Q: The target is the pivalyl-CoA mutase small subunit: MRKIRILVAKVGCDIHERGALTMMTVYRDAGMETIYTGRFQSEEGVVNAAINENVDFISVSDLTGSLVIICKKLMDGLKEQGAENDIHVICGGIITDSDREQLEAMGVLGAFGTGYPAEKTVEFIQDYMKDKLD
The starting binder is a nanobody, numbered sequentially: QVQLQESGGGLVQAGGSLRLSCAVSGSIIRNNDMDWYRQAPGKQRELVASLSFSGRTNYADSVKGRFTITRDNAKNTVYLQMNSLKPEDTAVYYCHADRPAFPLDDGDNEYWGQGTQVTVSS

The predicted pose of the binder on its target:
Amino acid sequence: MRKIRILVAKVGCDIHERGALTMMTVYRDAGMETIYTGRFQSEEGVVNAAINENVDFISVSDLTGSLVIICKKLMDGLKEQGAENDIHVICGGIITDSDREQLEAMGVLGAFGTGYPAEKTVEFIQDYMKDKLD
Amino acid sequence: QVQLQESGGGLVQAGGSLRLSCAVSGSIIRNNDMDWYRQAPGKQRELVASLSFSGRTNYADSVKGRFTITRDNAKNTVYLQMNSLKPEDTAVYYCHADRPAFPLDDGDNEYWGQGTQVTVSS
Repeated sequence: MRKIRILVAKVGCDIHERGALTMMTVYRDAGMETIYTGRFQSEEGVVNAAINENVDFISVSDLTGSLVIICKKLMDGLKEQGAENDIHVICGGIITDSDREQLEAMGVLGAFGTGYPAEKTVEFIQDYMKDKLD
Repeated sequence: QVQLQESGGGLVQAGGSLRLSCAVSGSIIRNNDMDWYRQAPGKQRELVASLSFSGRTNYADSVKGRFTITRDNAKNTVYLQMNSLKPEDTAVYYCHADRPAFPLDDGDNEYWGQGTQVTVSS
């Protein structure tokens, strides 16, 4: 049975790494293989890395209010590469109710605000993948 | 805001069938854990069937093989098909949702319908 592979990404001008690094620790402690892009990535670059690394998830966070735009571009990029059914996007950060509705509608798998317990996010990922690990 | 509306209850003879429906608004059912509970007079509310957002089903022992939970994503509706009904199945049936994929930070992520009565006569 293989480990869940997750790419942790920071896109655009957002300098706020602490949440992403915290989630990397949480994912790794849960037995996941984690890959961190570093800051200031393009959405195209994140999609390419996710495909090249054969990840199950892109975990993107944003504290600048740009999450809907970022996730839309990630979803479109995955679709253009034919990977939209193999690589799932989850996201976190500052998420308004309007953001949540838009993220849900565009096919993002899950969205978790800064106040949501990290352990619950891990449980969500593990539950989703339970029957998908060889 | 998530709202759940049950329908399809009624009076049915033992051995008969009913299909309960739960229409969901304010969320996409594919992103929710959806459950059916029931409460008979003088009894505690009990889980009858569950359907996780990932597609896993679970059933109470008393209904296995007779009840089936399904969903129709296009209609945003969850169903409980109840076959081979027994008088012991008489209860108010409640639809329940838990929102694991897009949880609210500061709110309840569980939602209940108002219930629909099922009465099974002998």

A: All structures and binding outcomes here are computed predictions, and none has been measured.

Q: The first round changes the binder's Ser52 to Arg in CDR2. The start has no reliable pose, so the serine's contacts are unknown. Is this variant predicted to be a stronger binder?

A: Yes, it is modelled as stronger and becomes the running best. Arg52 only grazes target Asp127. Charge attraction may help, though so slight a contact hardly explains the gain.

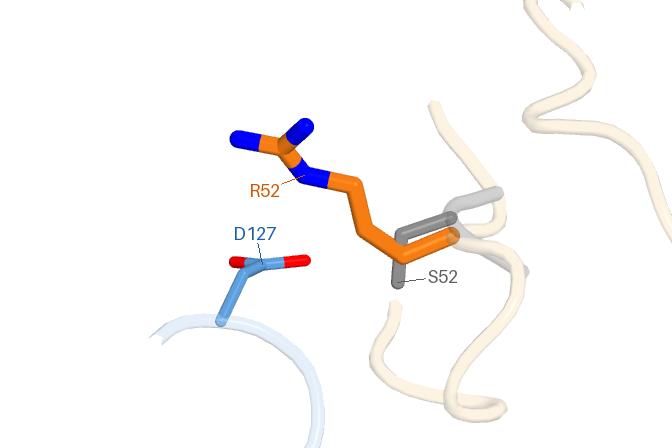
Ser52 to Arg beside target Asp127, with the old side chain gray, the new one orange and the target blue. In every panel, a dashed line is a polar contact in that particular model; some don't hold up in repeat predictions, and the text doesn't count them.

Q: In CDR3, binder Ala101 makes a backbone-to-backbone hydrogen bond with target Ala111 and rests on target Phe124. Does Ala101 to Pro tighten predicted binding?

A: No, computed binding is weaker, with no dependable pose. Proline lacks an amide hydrogen and restricts the backbone, which may disrupt that pairing.

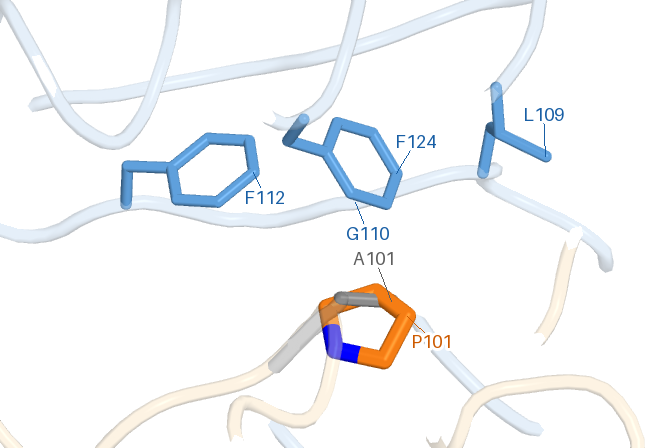
Ala101 to Pro among target Leu109, Gly110, Phe112 and Phe124.

Q: Binder Pro103, also in CDR3, lies against target Phe112 and Tyr116, and its backbone hydrogen-bonds to target Arg100. Should Pro103 to Thr be avoided?

A: Yes, predicted binding drops and the pose becomes uncertain. Proline's ring probably both shapes the loop and fits the aromatic surface.

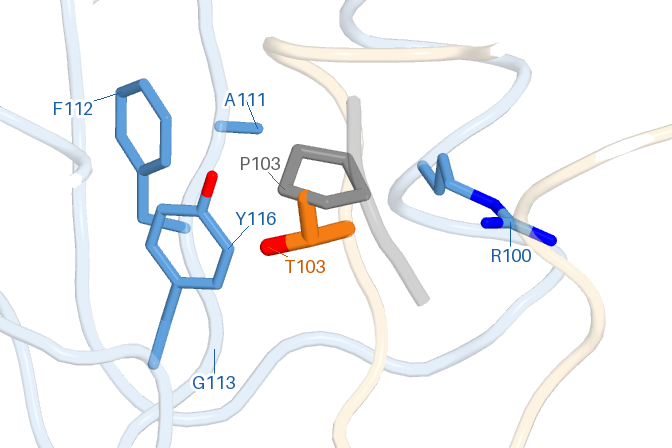
Pro103 to Thr near target Arg100, Phe112 and Tyr116.

Q: The binder's CDR3 Phe102 nestles among target Arg100, Leu103, Glu104 and Val108 through Ala111. Does Phe102 to Leu make the modelled association less stable?

A: Yes, it is predicted to be less stable, and no clear pose emerges. Leucine is hydrophobic too, but may be too small to cover this patch.

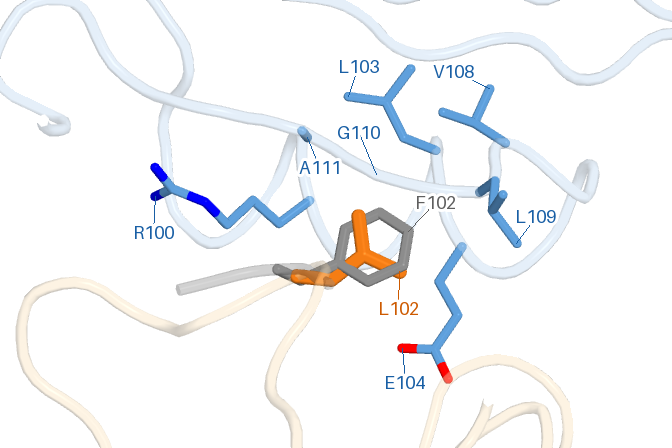
Phe102 to Leu amid target Arg100, Leu103, Glu104 and Val108 through Ala111.

Q: This round pairs Ile28 to Arg with Phe102 to Met. Binder Ile28, in CDR1, leans on target Glu104, and Phe102 fills the patch just described. Is the variant predicted to be stronger than the running best?

A: No, it is computed to be far weaker, without a trustworthy pose. Losing the aromatic ring plausibly contributes, but the two edits cannot be separated.

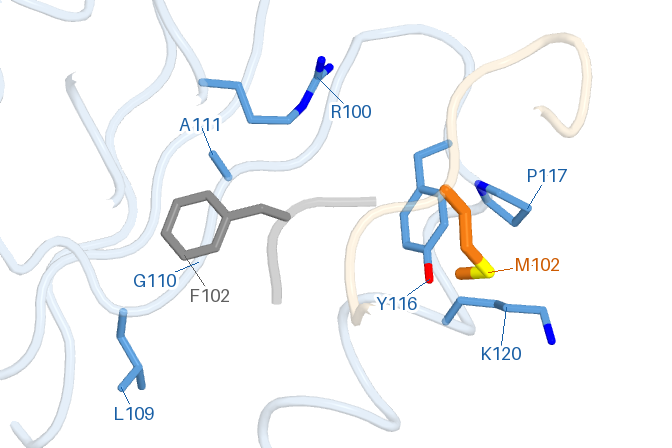
Phe102 to Met, laid onto the earlier design's pose, near target Arg100, Leu109, Ala111 and Tyr116.

Q: Binder Arg56 in CDR2 forms salt bridges with target Asp127 and Asp131, close to the like charge of target Lys130. Is the Arg56 to Gln variant expected to bind more tightly?

A: No, predicted binding is weaker, and its placement is unclear. Neutral glutamine gives up an attraction that probably outweighs the repulsion from the lysine.

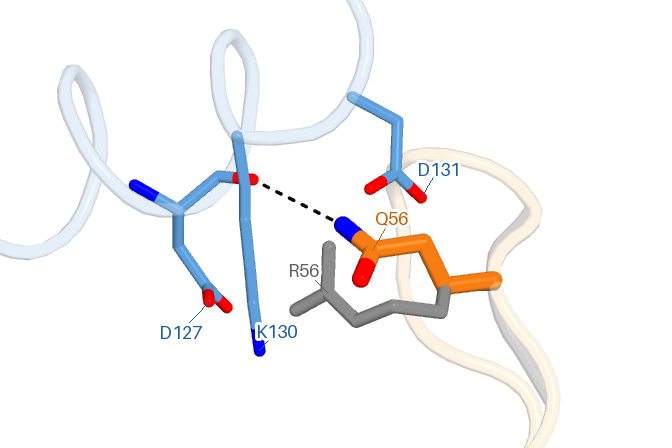
Arg56 to Gln beside target Asp127, Lys130 and Asp131.

Q: Should Ile28 to Asn be avoided, given that the binder's isoleucine rests on target Glu104?

A: Not necessarily; it is predicted to be neutral, and the running best stays. Asparagine merely brushes that glutamate, suggesting the isoleucine's packing matters little.

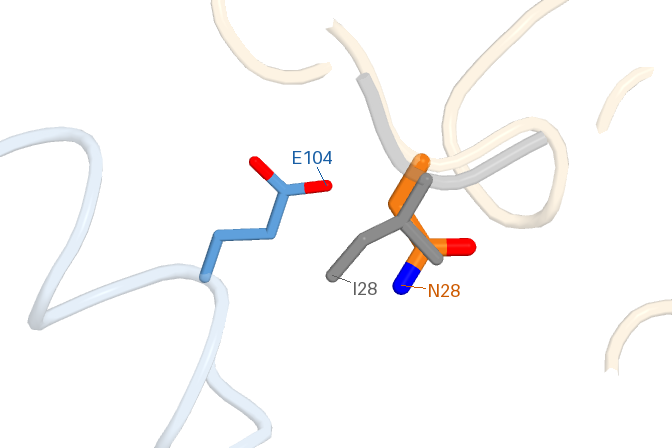
Ile28 to Asn beside target Glu104.

Q: Arg56 to Tyr replaces the binder's link to target Asp127 and Asp131 with an aromatic ring. Does it destabilize the modelled association?

A: Yes, computed stability falls, leaving no convincing pose. Tyrosine offers bulk and a hydroxyl but, like glutamine, no positive charge, which seems to be what counts here.

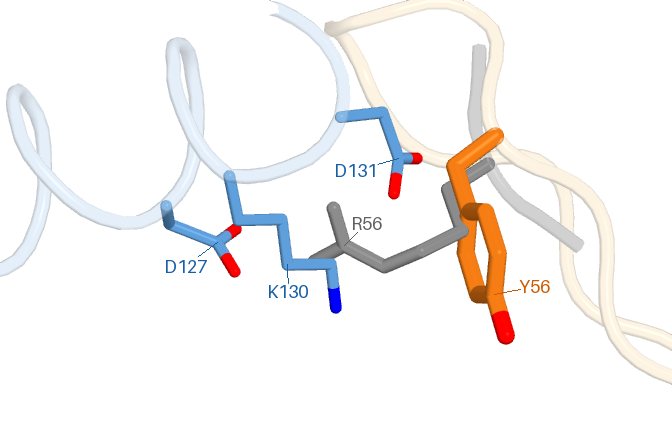
Arg56 to Tyr near target Asp127, Lys130 and Asp131.

Q: Ala101 to Ile enlarges the binder residue that meets target Ala111 and Phe124. Is this a stronger binder in the predictions?

A: No, it is predicted to be weaker, with its pose unresolved. The branched side chain may crowd the backbone pairing. Together with the proline result, this suggests little room for anything beyond alanine.

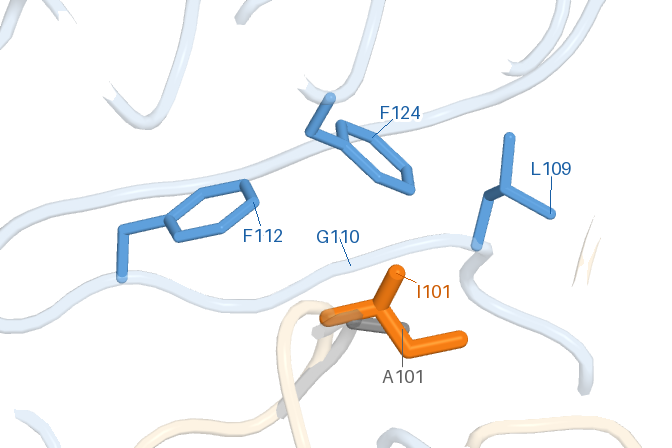
Ala101 to Ile among target Leu109, Gly110, Phe112 and Phe124.

Q: Ile28 to Met puts a flexible chain where the binder touches target Glu104. Does predicted binding tighten?

A: No, modelled binding is essentially unchanged, so isoleucine stays. Methionine lies against the same glutamate and apparently adds nothing.

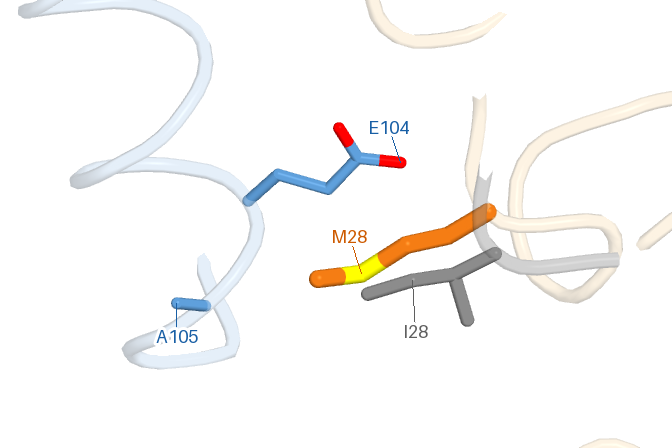
Ile28 to Met beside target Glu104 and Ala105.

Q: This round combines Phe53 to Tyr and Arg56 to Glu in CDR2. Binder Phe53 contacts target Leu109, Phe124 and Tyr128, while Arg56 pairs with target Asp127 and Asp131. Should the combination be avoided?

A: Yes, expected binding drops, and no reliable pose remains. Glutamate probably repels the aspartates, and the hydroxyl may suit the hydrophobic patch poorly, but neither edit is tested alone.

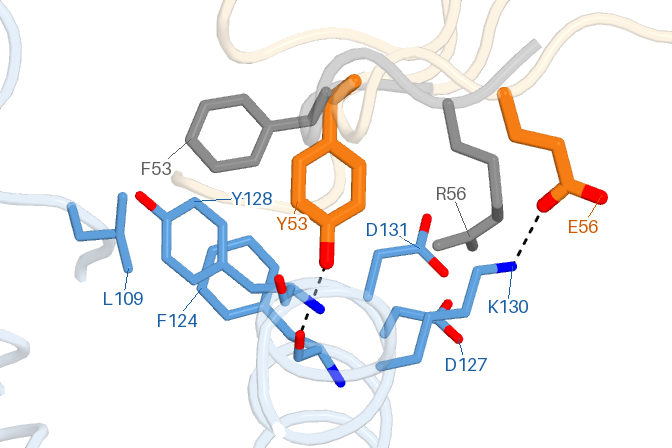
Phe53 to Tyr and Arg56 to Glu with target Leu109, Phe124, Asp127, Tyr128, Lys130 and Asp131.

Q: Binder Pro100 in CDR3 only skims target Phe112, Tyr116 and Phe124. Does Pro100 to Val make the predicted association less stable?

A: No, it is modelled as far more stable, and Val100 joins Arg52 in the running best. Valine sits against target Phe124. Binder Asp105 now contacts target Gly115 and hydrogen-bonds to its backbone, while binder Pro103 loses its hydrogen bond to target Arg100. Removing proline's constraint may let the loop settle into better hydrophobic contact.

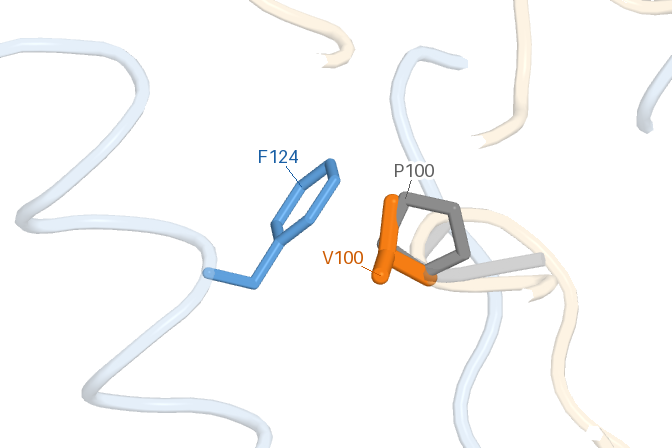
Pro100 to Val beside target Phe124.

Q: Next come Ile28 to Ser and Arg52 to Lys together. In the running best, Ile28 rests on target Glu104, and Arg52 now forms a salt bridge with target Asp127. Is the variant predicted to bind more tightly?

A: Yes, computed binding is tighter, and both edits carry forward. Each new residue only grazes its old partner. Elsewhere, binder Arg30 gains a salt bridge with target Glu104, and target Arg100 gains one with binder Asp105 and regains its hydrogen bond to binder Pro103. The binder loses Asn31's packing on target Glu104, Arg56's bridge to target Asp131 and Asp105's hydrogen bond to target Gly115. The benefit may come from this rearrangement, and neither edit can take sole credit.

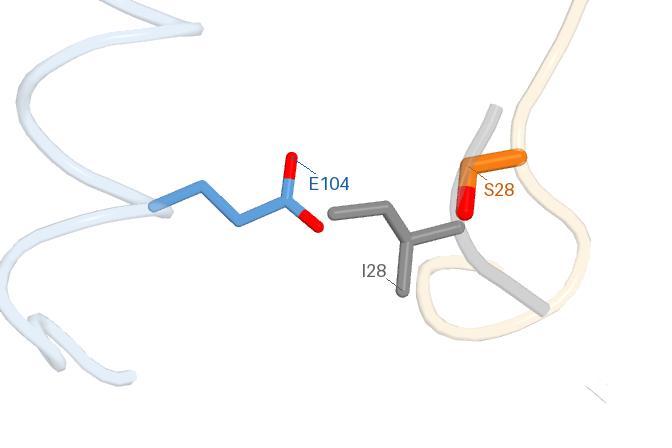
Ile28 to Ser beside target Glu104.

Q: Binder Asn31 in CDR1 hydrogen-bonds to target Glu104. Should Asn31 to Val be avoided?

A: Not necessarily; the prediction is neutral, and asparagine stays. Valine presses against that glutamate instead, perhaps offsetting the lost bond.

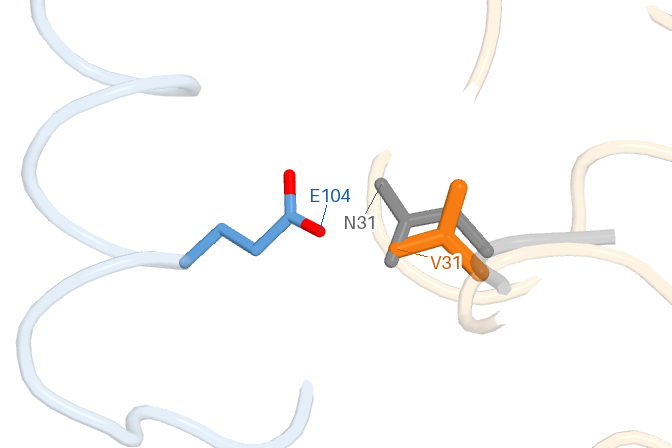
Asn31 to Val beside target Glu104.

Q: Binder Leu104 in CDR3 makes only glancing contact with target Asp97, Arg100 and Tyr116. Does Leu104 to Arg make the modelled association less stable?

A: No, predicted stability is about the same, so leucine stays. The new arginine forms a salt bridge with target Asp97, and binder Asp105 regains its hydrogen bond to target Gly115. Repulsion from nearby target Arg100 may cancel those gains.

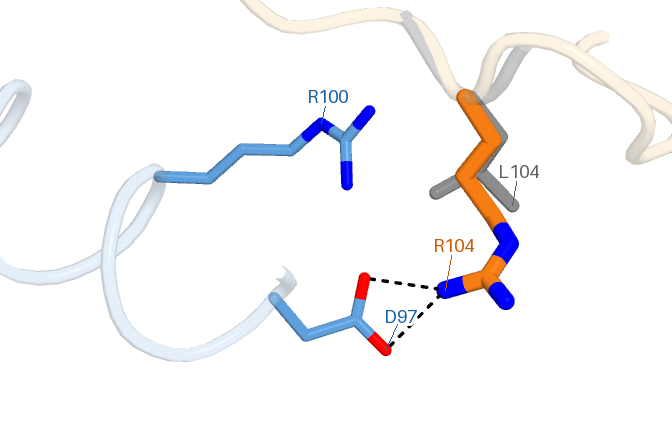
Leu104 to Arg near target Asp97 and Arg100.

Q: Which design is best overall?

A: The one carrying Ile28 to Ser, Ser52 to Lys and Pro100 to Val. It is predicted to bind far better than the start, with moderate confidence in its interface: QVQLQESGGGLVQAGGSLRLSCAVSGSSIRNNDMDWYRQAPGKQRELVASLKFSGRTNYADSVKGRFTITRDNAKNTVYLQMNSLKPEDTAVYYCHADRVAFPLDDGDNEYWGQGTQVTVSS

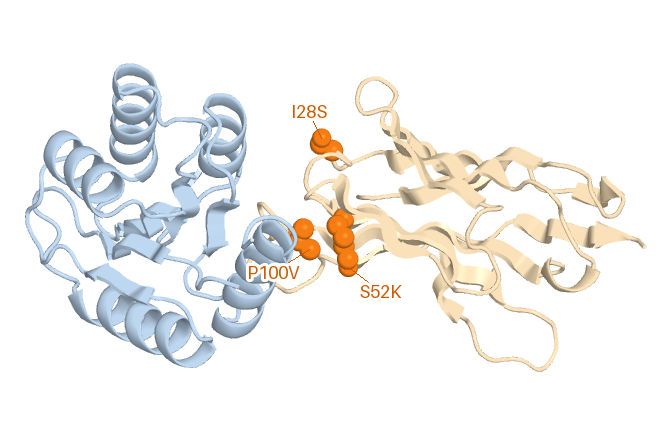
The whole final complex, with the target pale blue, the binder pale orange and side chains that differ from the start as orange spheres.

Q: What does this target want from a binder?

A: The predictions favor a closely fitted, hydrophobic CDR3: Val100 against target Phe124, a small Ala101 pairing backbones with target Ala111, an aromatic Phe102 on the patch around target Leu109, and Pro103 against target Phe112 and Tyr116. Binder Phe53 extends this surface toward target Tyr128.

Around that core, they favor complementary charges, especially binder Arg56 by target Asp127. The best design also pairs binder Arg30 with target Glu104 and binder Asp105 with target Arg100, and keeps a positive residue at binder position 52. Binder positions 28, 31 and 104 tolerate the single edits tried. The predictions disfavor proline or bulk at binder position 101, trading away the rings at 102 and 103, and removing the positive charge at 56.